Side-chain changes in a nanobody against a bacterial nucleoside phosphorylase domain-containing protein

Target, a bacterial nucleoside phosphorylase domain-containing protein: MKPNILACFAVEEEAKPFRKIARDYSAIQILVTGIGRNNARKATLRAIEQTSPETVFTCGFAGGLNPAHSSGKVLYACDESFPYHDSLAKAGAISASFYCAERVLITADEKETARDTTQADAVEMESGAIWEVCRESSIPCCTLRVVSDAANETLPLDFNRTLSSDHTINHAALAKELLKNPRRIPELIRFRRQISGCAEQLATVLARTVLPQIQSKP

Starting nanobody, numbered sequentially along the chain: QVQLQESGGGLVQAGGSLRLSCAASGTDIRFNEMGWYRQAPGKEREFVATISSSGSTDYADSVKGRFTISRDNAKNTVYLQMNSLKPEDTAVYYCAVVGSFITRRGRLLDYWGQGTQVTVSS

Predicted starting complex, target first:
Amino acid sequence: MKPNILACFAVEEEAKPFRKIARDYSAIQILVTGIGRNNARKATLRAIEQTSPETVFTCGFAGGLNPAHSSGKVLYACDESFPYHDSLAKAGAISASFYCAERVLITADEKETARDTTQADAVEMESGAIWEVCRESSIPCCTLRVVSDAANETLPLDFNRTLSSDHTINHAALAKELLKNPRRIPELIRFRRQISGCAEQLATVLARTVLPQIQSKP
Amino acid sequence: QVQLQESGGGLVQAGGSLRLSCAASGTDIRFNEMGWYRQAPGKEREFVATISSSGSTDYADSVKGRFTISRDNAKNTVYLQMNSLKPEDTAVYYCAVVGSFITRRGRLLDYWGQGTQVTVSS
């Protein structure tokens, strides 16, 4: 069965709100790839080989680099020929550029440097690999990501220190970081609530973009 | 403006060694996956090796055990140590910043150097 849409997310937290919507639509396949370039490439290539989707969205969170884009803004990049291109702005997404980094940028200073160097509007870790796979497979691709942390925000933890070398969560390292910085626990709770709202906003915009052109299934 | 400048290529006898260097400017390699690719005459460009920002490496099967990619973040430079060279390794070798930018209009940009010629004589 050939889906109209393969929607890729790095982690279930990003995907969860949209998964609830997508259950009613066999035209939509959701893929949780894992964090980072290697996981995204392997998972996306496998999915494309199995189902040959008509289009691919790379979705999830992004760090803001352009100060104009506050937390909760949904940003996109795709070619004008992308089948859902004209629906994106109507759904509330903003045209933007993306820097594809190999790590999470934590501090406002790191983000300012990345903005100055690249002129990108946002930063994330998976789209570069997914775009490469799509280019190799001749499948149209769109990045659609929500700003989880604005350009002036410093994240409550160095999340890079909580990941294993294969970009899976190292629970011992996470516990160690929390024990070292107990004052950051309230900040982490607020940040978790913030990104949960961002994931809901992303799901709303993605649904508005794609659902008018596809049919629910029995 | 991102610039990648390769050096260290040349002519070497089979079984010999070369070390390629890639000096980067206009980008900070600490935040990027860096790679080496090669293109022999009349062939498509092929993957040789990559090194992630964390130092994790990956290699093409044809070079595993013979080639080593490394980075020196203080010098903003990436290296490819090539040992036990074979005539089949003859190619132009390119340094790259892998898949680092997506434009508003949906173009994925890799940044490539000018390349350095490696010729392995039999």

All structures and outcomes described here were predicted computationally, and none was tested experimentally.

Design 1 introduced I102G and D110Y into CDR3 and was likely a large setback. Originally, binder I102 paired its backbone with target F98 and lay against C100, S127 and W131, while binder D110 formed a salt bridge with target R135. The variant could not be placed reliably on the target. Removing either the hydrophobic side chain or the charge could account for this.

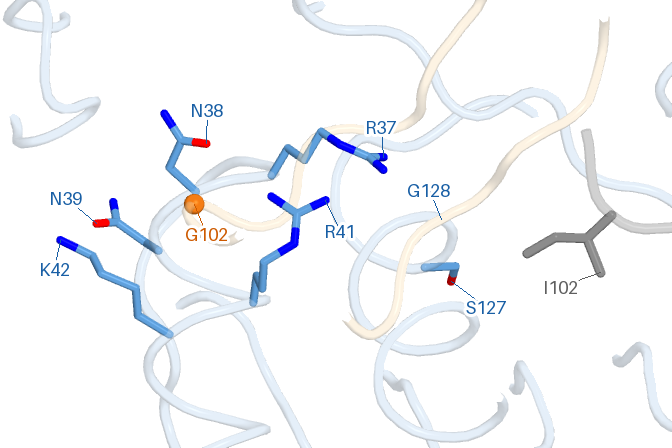
I102G overlaid on the earlier pose near target S127 and G128, with the old side chain in gray, the new in orange and target residues in blue. Here and below, any dashes link polar atoms that lie close in one sampled model; only those that persist from model to model count as bonds in the text.

Design 2 made T27N and E33N in CDR1, and the computed outcome was flat for binding. N27 grazed target T117, where threonine had made no lasting contact. Binder E33 had formed a salt bridge with target R37 but also sat near the like-charged E102, and N33 kept only the contact with E102. Losing an attraction and a repulsion together may have evened out.

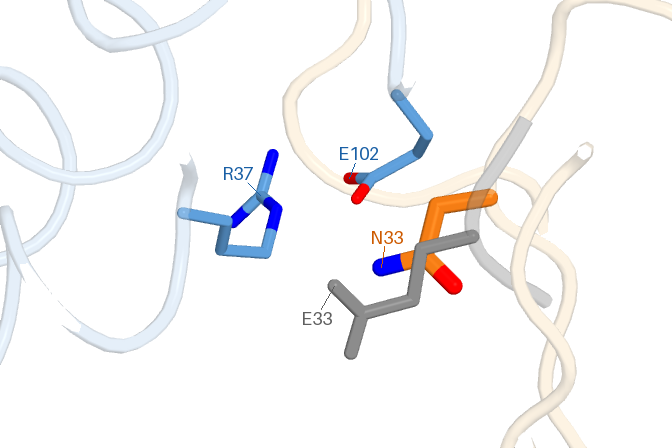
E33N with target R37 and E102.

Design 3 carried N32L and E33T in CDR1, and its affinity was estimated to be close to that of the working design, still the starting sequence. L32 settled against target E102, which asparagine had only brushed, while T33 gave up the salt bridge and scarcely reached R37 or E102. Again the acid at binder position 33 appeared dispensable.

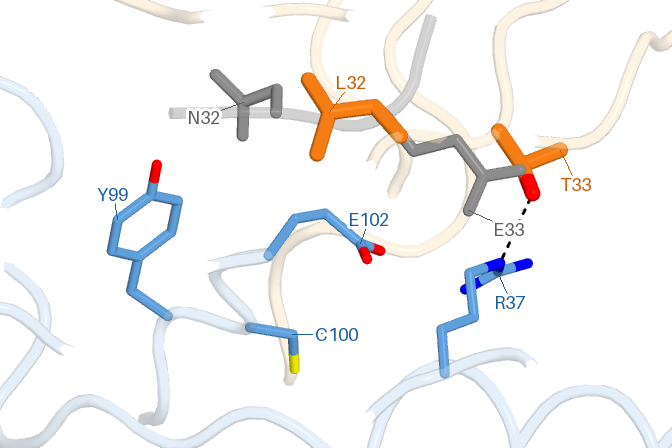
N32L and E33T with target R37, Y99, C100 and E102.

In design 4, with S56D in CDR2 and R105P in CDR3, predicted binding remained comparable. Neither residue at position 56 engaged the target consistently. P105 preserved the backbone hydrogen bond to target D79, suggesting that the arginine side chain mattered little. Binder F31 and N32 gained contacts with target L105 and Y99, respectively, while binder R104 lost its hydrogen bond to target S95.

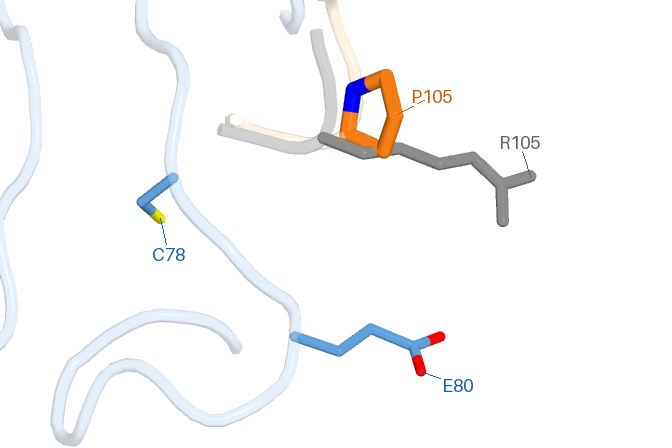
R105P with target C78 and E80.

After G106H and D110L in CDR3, the predicted affinity of design 5 was much lower. Binder G106 had lain at the edge of target C78, D79 and W131, and the variant found no dependable binding position. Histidine may have crowded a spot suited to glycine, and leucine could not replace the salt bridge to target R135. The two effects were not separable.

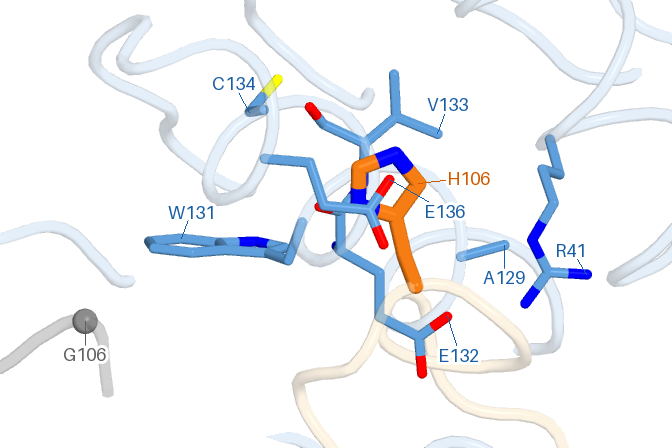
G106H overlaid on the earlier pose near target W131, E132 and V133.

F31I in CDR1 and F101E in CDR3, applied in design 6, yielded a far looser predicted binder. Binder F31 had rested on target R103 and made backbone hydrogen bonds to Y99 and E102, while binder F101 lay on target S97 and A120. No reliable complex emerged. Two aromatic rings were removed at once, and a charge may have been poorly tolerated on the uncharged surface that F101 had covered.

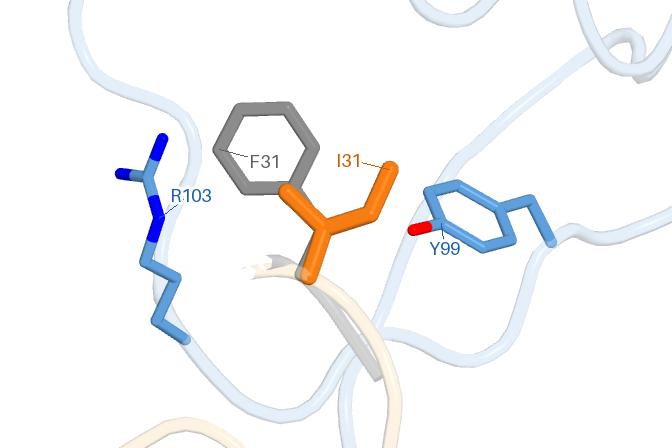
F31I overlaid on the earlier pose near target Y99 and R103.

Design 7, with V98I and T103I in CDR3, was likely a setback. Binder V98 had made only glancing contact with target R37 and E132, as had T103 with A77, A96 and S97. The variant's placement was uncertain. Such light contacts did not explain the loss, although the larger side chains may have disturbed the loop.

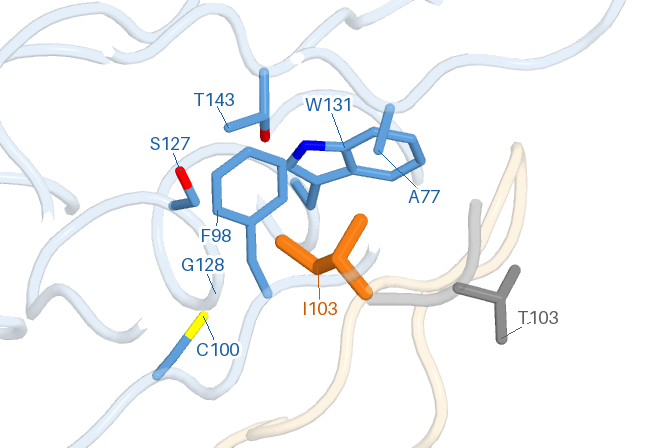
T103I with target A77, F98, W131 and T143.

Design 8 combined S100Q and G106W in CDR3, and the computed outcome was strongly negative for binding. Binder S100 had paired its backbone with target C100, but the variant had no well-defined position on the target. Both changes added bulk, and tryptophan in place of glycine beside target W131 was a plausible source of crowding.

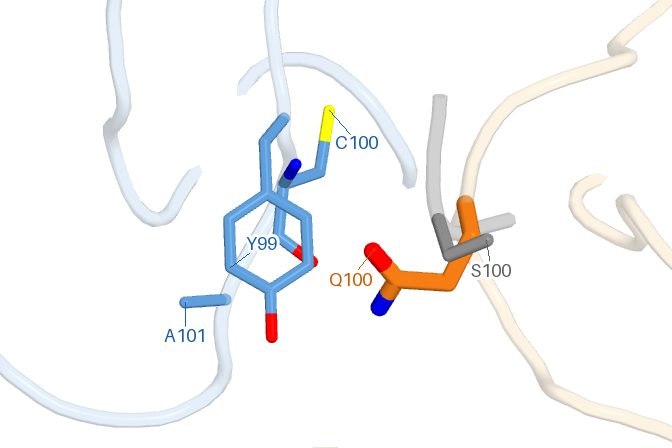
S100Q overlaid on the earlier pose near target Y99, C100 and A101.

Design 9 carried F31Y and E33K in CDR1, and its affinity was estimated to be higher than that of the working design. Y31 lost the backbone bond to target Y99 but kept its contacts with E102 and R103, reached L105, and hydrogen bonded to E110, presumably through its new hydroxyl. K33 removed the repulsion with target E102 but traded the R37 salt bridge for a like-charge encounter. The new contacts of Y31 offered the readier explanation, though neither change was isolated. Both were carried into the working design.

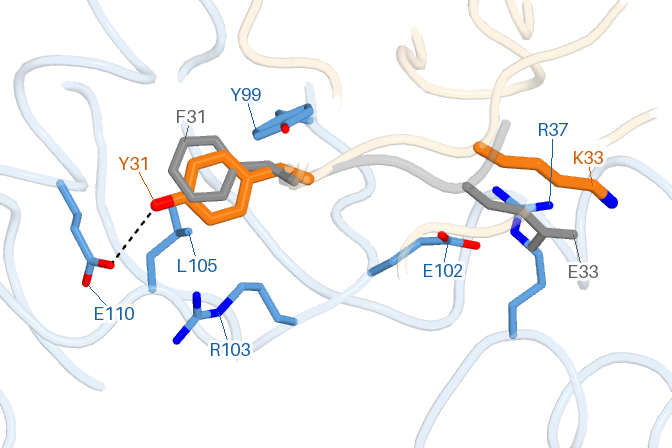
F31Y and E33K with target R37, E102, R103, L105 and E110.

In design 10, with S100A and R104P in CDR3, predicted binding deteriorated sharply. Binder R104 had lain along target A96 and S97, hydrogen bonded to the S95 backbone and formed a salt bridge with D121. The variant could not be docked with any certainty. Proline lacks that reach and charge and constrains the backbone, whereas alanine could in principle retain the backbone bond to target C100, making R104P the likelier cause.

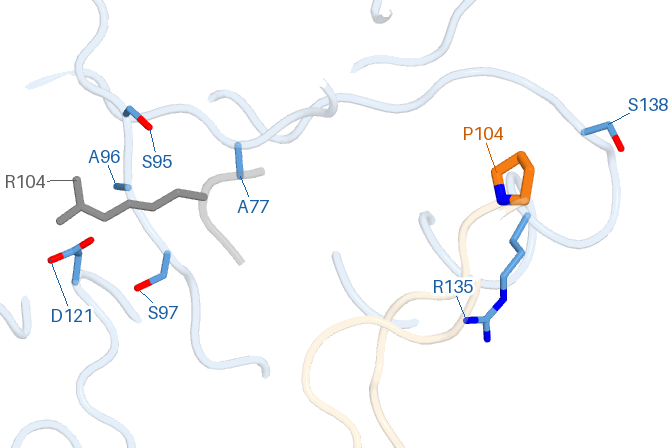
R104P overlaid on the earlier pose near target S95, A96, S97 and D121.

After Y31I in CDR1 and V98A in CDR3, the predicted affinity of design 11 was lower. I31 kept the backbone bond to target E102 and touched Y99 and L105, but lost R103 and the hydrogen bond to E110. A98 gave up valine's faint contacts with target R37 and E132. The result was consistent with a preference for an aromatic ring at binder position 31.

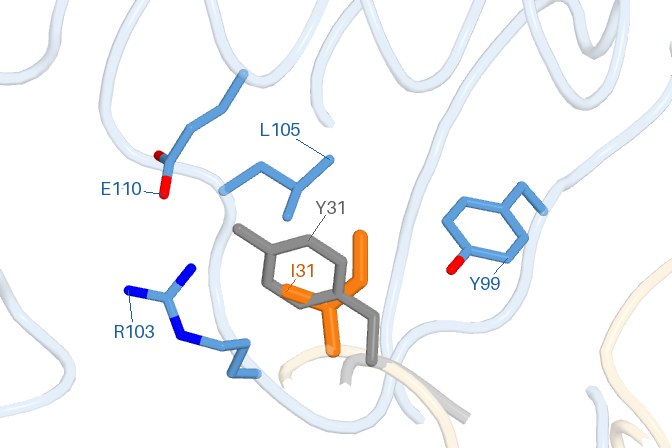
Y31I with target Y99, R103, L105 and E110.

R104L and L108F, applied to CDR3 in design 12, yielded a much looser predicted binder. Binder L108 had rested against target W131 and E132, and no trustworthy arrangement was found for the variant. Leucine at 104 could form neither the salt bridge to target D121 nor the side-chain bond to S95, and phenylalanine at 108 may have fitted the helix surface poorly.

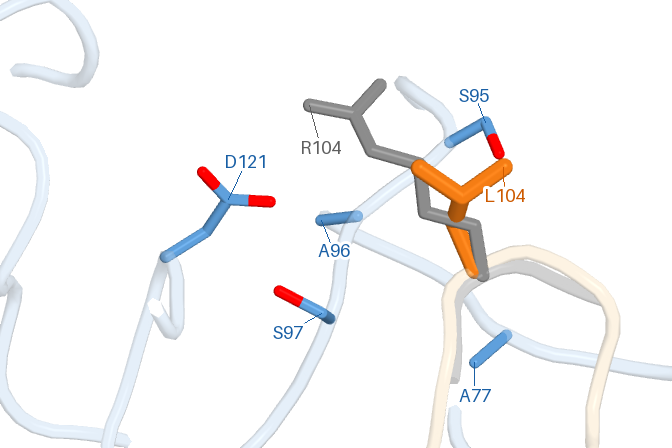
R104L with target S95, A96, S97 and D121.

Design 13, with D28I and Y31W in CDR1, was likely a large improvement. I28 lay against target Y99, where aspartate had made no lasting contact. W31 kept the backbone bond to target E102 and, although it lost the hydrogen bond to E110, spread across Y99, R103, L105, E110, T113 and A114. Binder N32 also met Y99, and framework residues Q1 and V2 gained backbone bonds to target T117. Broader nonpolar burial around Y99 probably contributed, and both changes entered the working design.

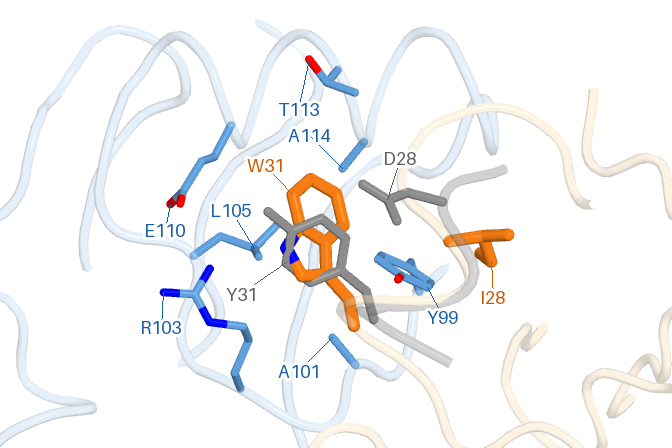
D28I and Y31W with target Y99, R103, L105, E110, T113 and A114.

Design 14 made W31F and K33L in CDR1, and the computed outcome was negative for binding. F31 retained target E102, R103 and L105 but no longer covered Y99, E110, T113 or A114. L33 kept the backbone bond that lysine had by then formed with target E102, and leaned on R37. Binder I28 gained contact with target T117, but the backbone bonds from binder V2 to T117 and from binder G99 to R37 disappeared. Either the smaller ring or a nonpolar residue between two target charges could have been responsible.

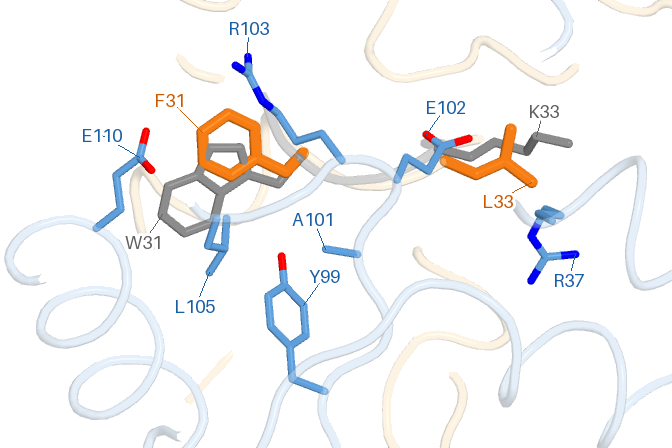
W31F and K33L with target R37, Y99, E102, R103, L105 and E110.

Design 15 carried I28L in CDR1 and T103K in CDR3, and its affinity was estimated to be lower than that of the working design. L28 lost contact with target Y99, while K103, like threonine, only skimmed A77, A96 and S97. Binder S100 gained contact with Y99, but Q1 and V2 lost their bonds to target T117, and N32 lost one to the target C100 backbone. Isoleucine's branching may have suited Y99 better, though an effect of lysine could not be excluded.

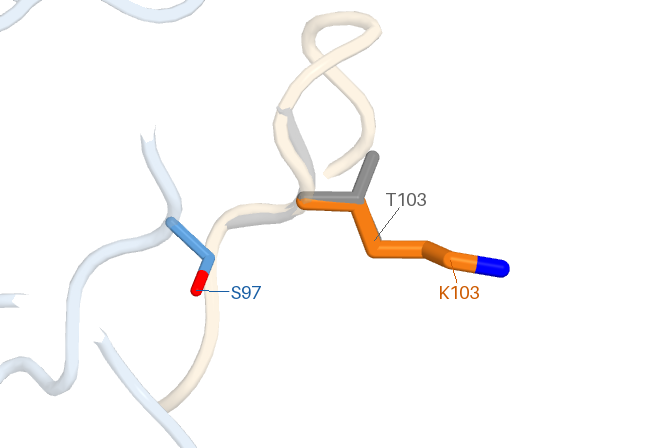
T103K with target S97.

In design 16, with W31F in CDR1 and S100D in CDR3, predicted binding improved. F31 covered less than tryptophan but held target E102, R103, L105 and E110. D100 kept the backbone bond to target C100, pressed against that residue and added a salt bridge to R37. Because W31F had also appeared in the unfavorable design 14, the new salt bridge was the more plausible source of the gain. Both changes were retained.

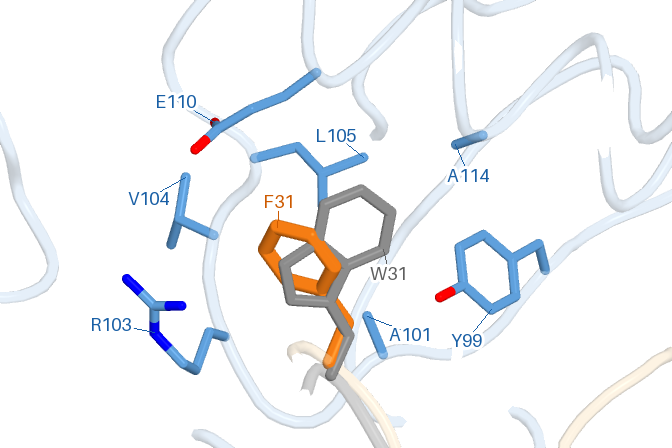
W31F with target Y99, R103, L105 and E110.

Design 16 was the best overall and was predicted to bind far better than the starting nanobody, with a confidently modelled interface. Position 31 had returned to phenylalanine, leaving D28I, E33K and S100D as the net changes.

Final sequence: QVQLQESGGGLVQAGGSLRLSCAASGTIIRFNKMGWYRQAPGKEREFVATISSSGSTDYADSVKGRFTISRDNAKNTVYLQMNSLKPEDTAVYYCAVVGDFITRRGRLLDYWGQGTQVTVSS

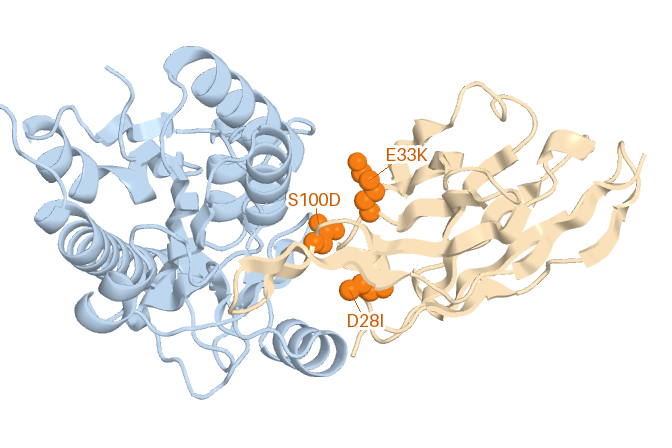
The final complex, with the target in pale blue, the binder in pale orange and side chains differing from the start as orange spheres.

Although changes were only examined in pairs, the predictions favored a CDR3 that paired its backbone with the target strand at F98 and C100 and with the loop at C78 and D79. Its preferred side chains were a short acid at binder position 100 for target R37, phenylalanine at 101 against Y99 and T118, isoleucine at 102 and leucine at 108 against W131, and arginine at 104 for D121. In CDR1 they favored isoleucine at 28 against target Y99 and an aromatic ring at 31 over R103, L105 and E110, while position 33 accepted several polar residues. They argued against stripping the side chain from 102, placing a charge at 101, removing the arginine at 104 or enlarging G106. Both replacements of binder D110 also accompanied large predicted losses, although that residue was not among the final contacts.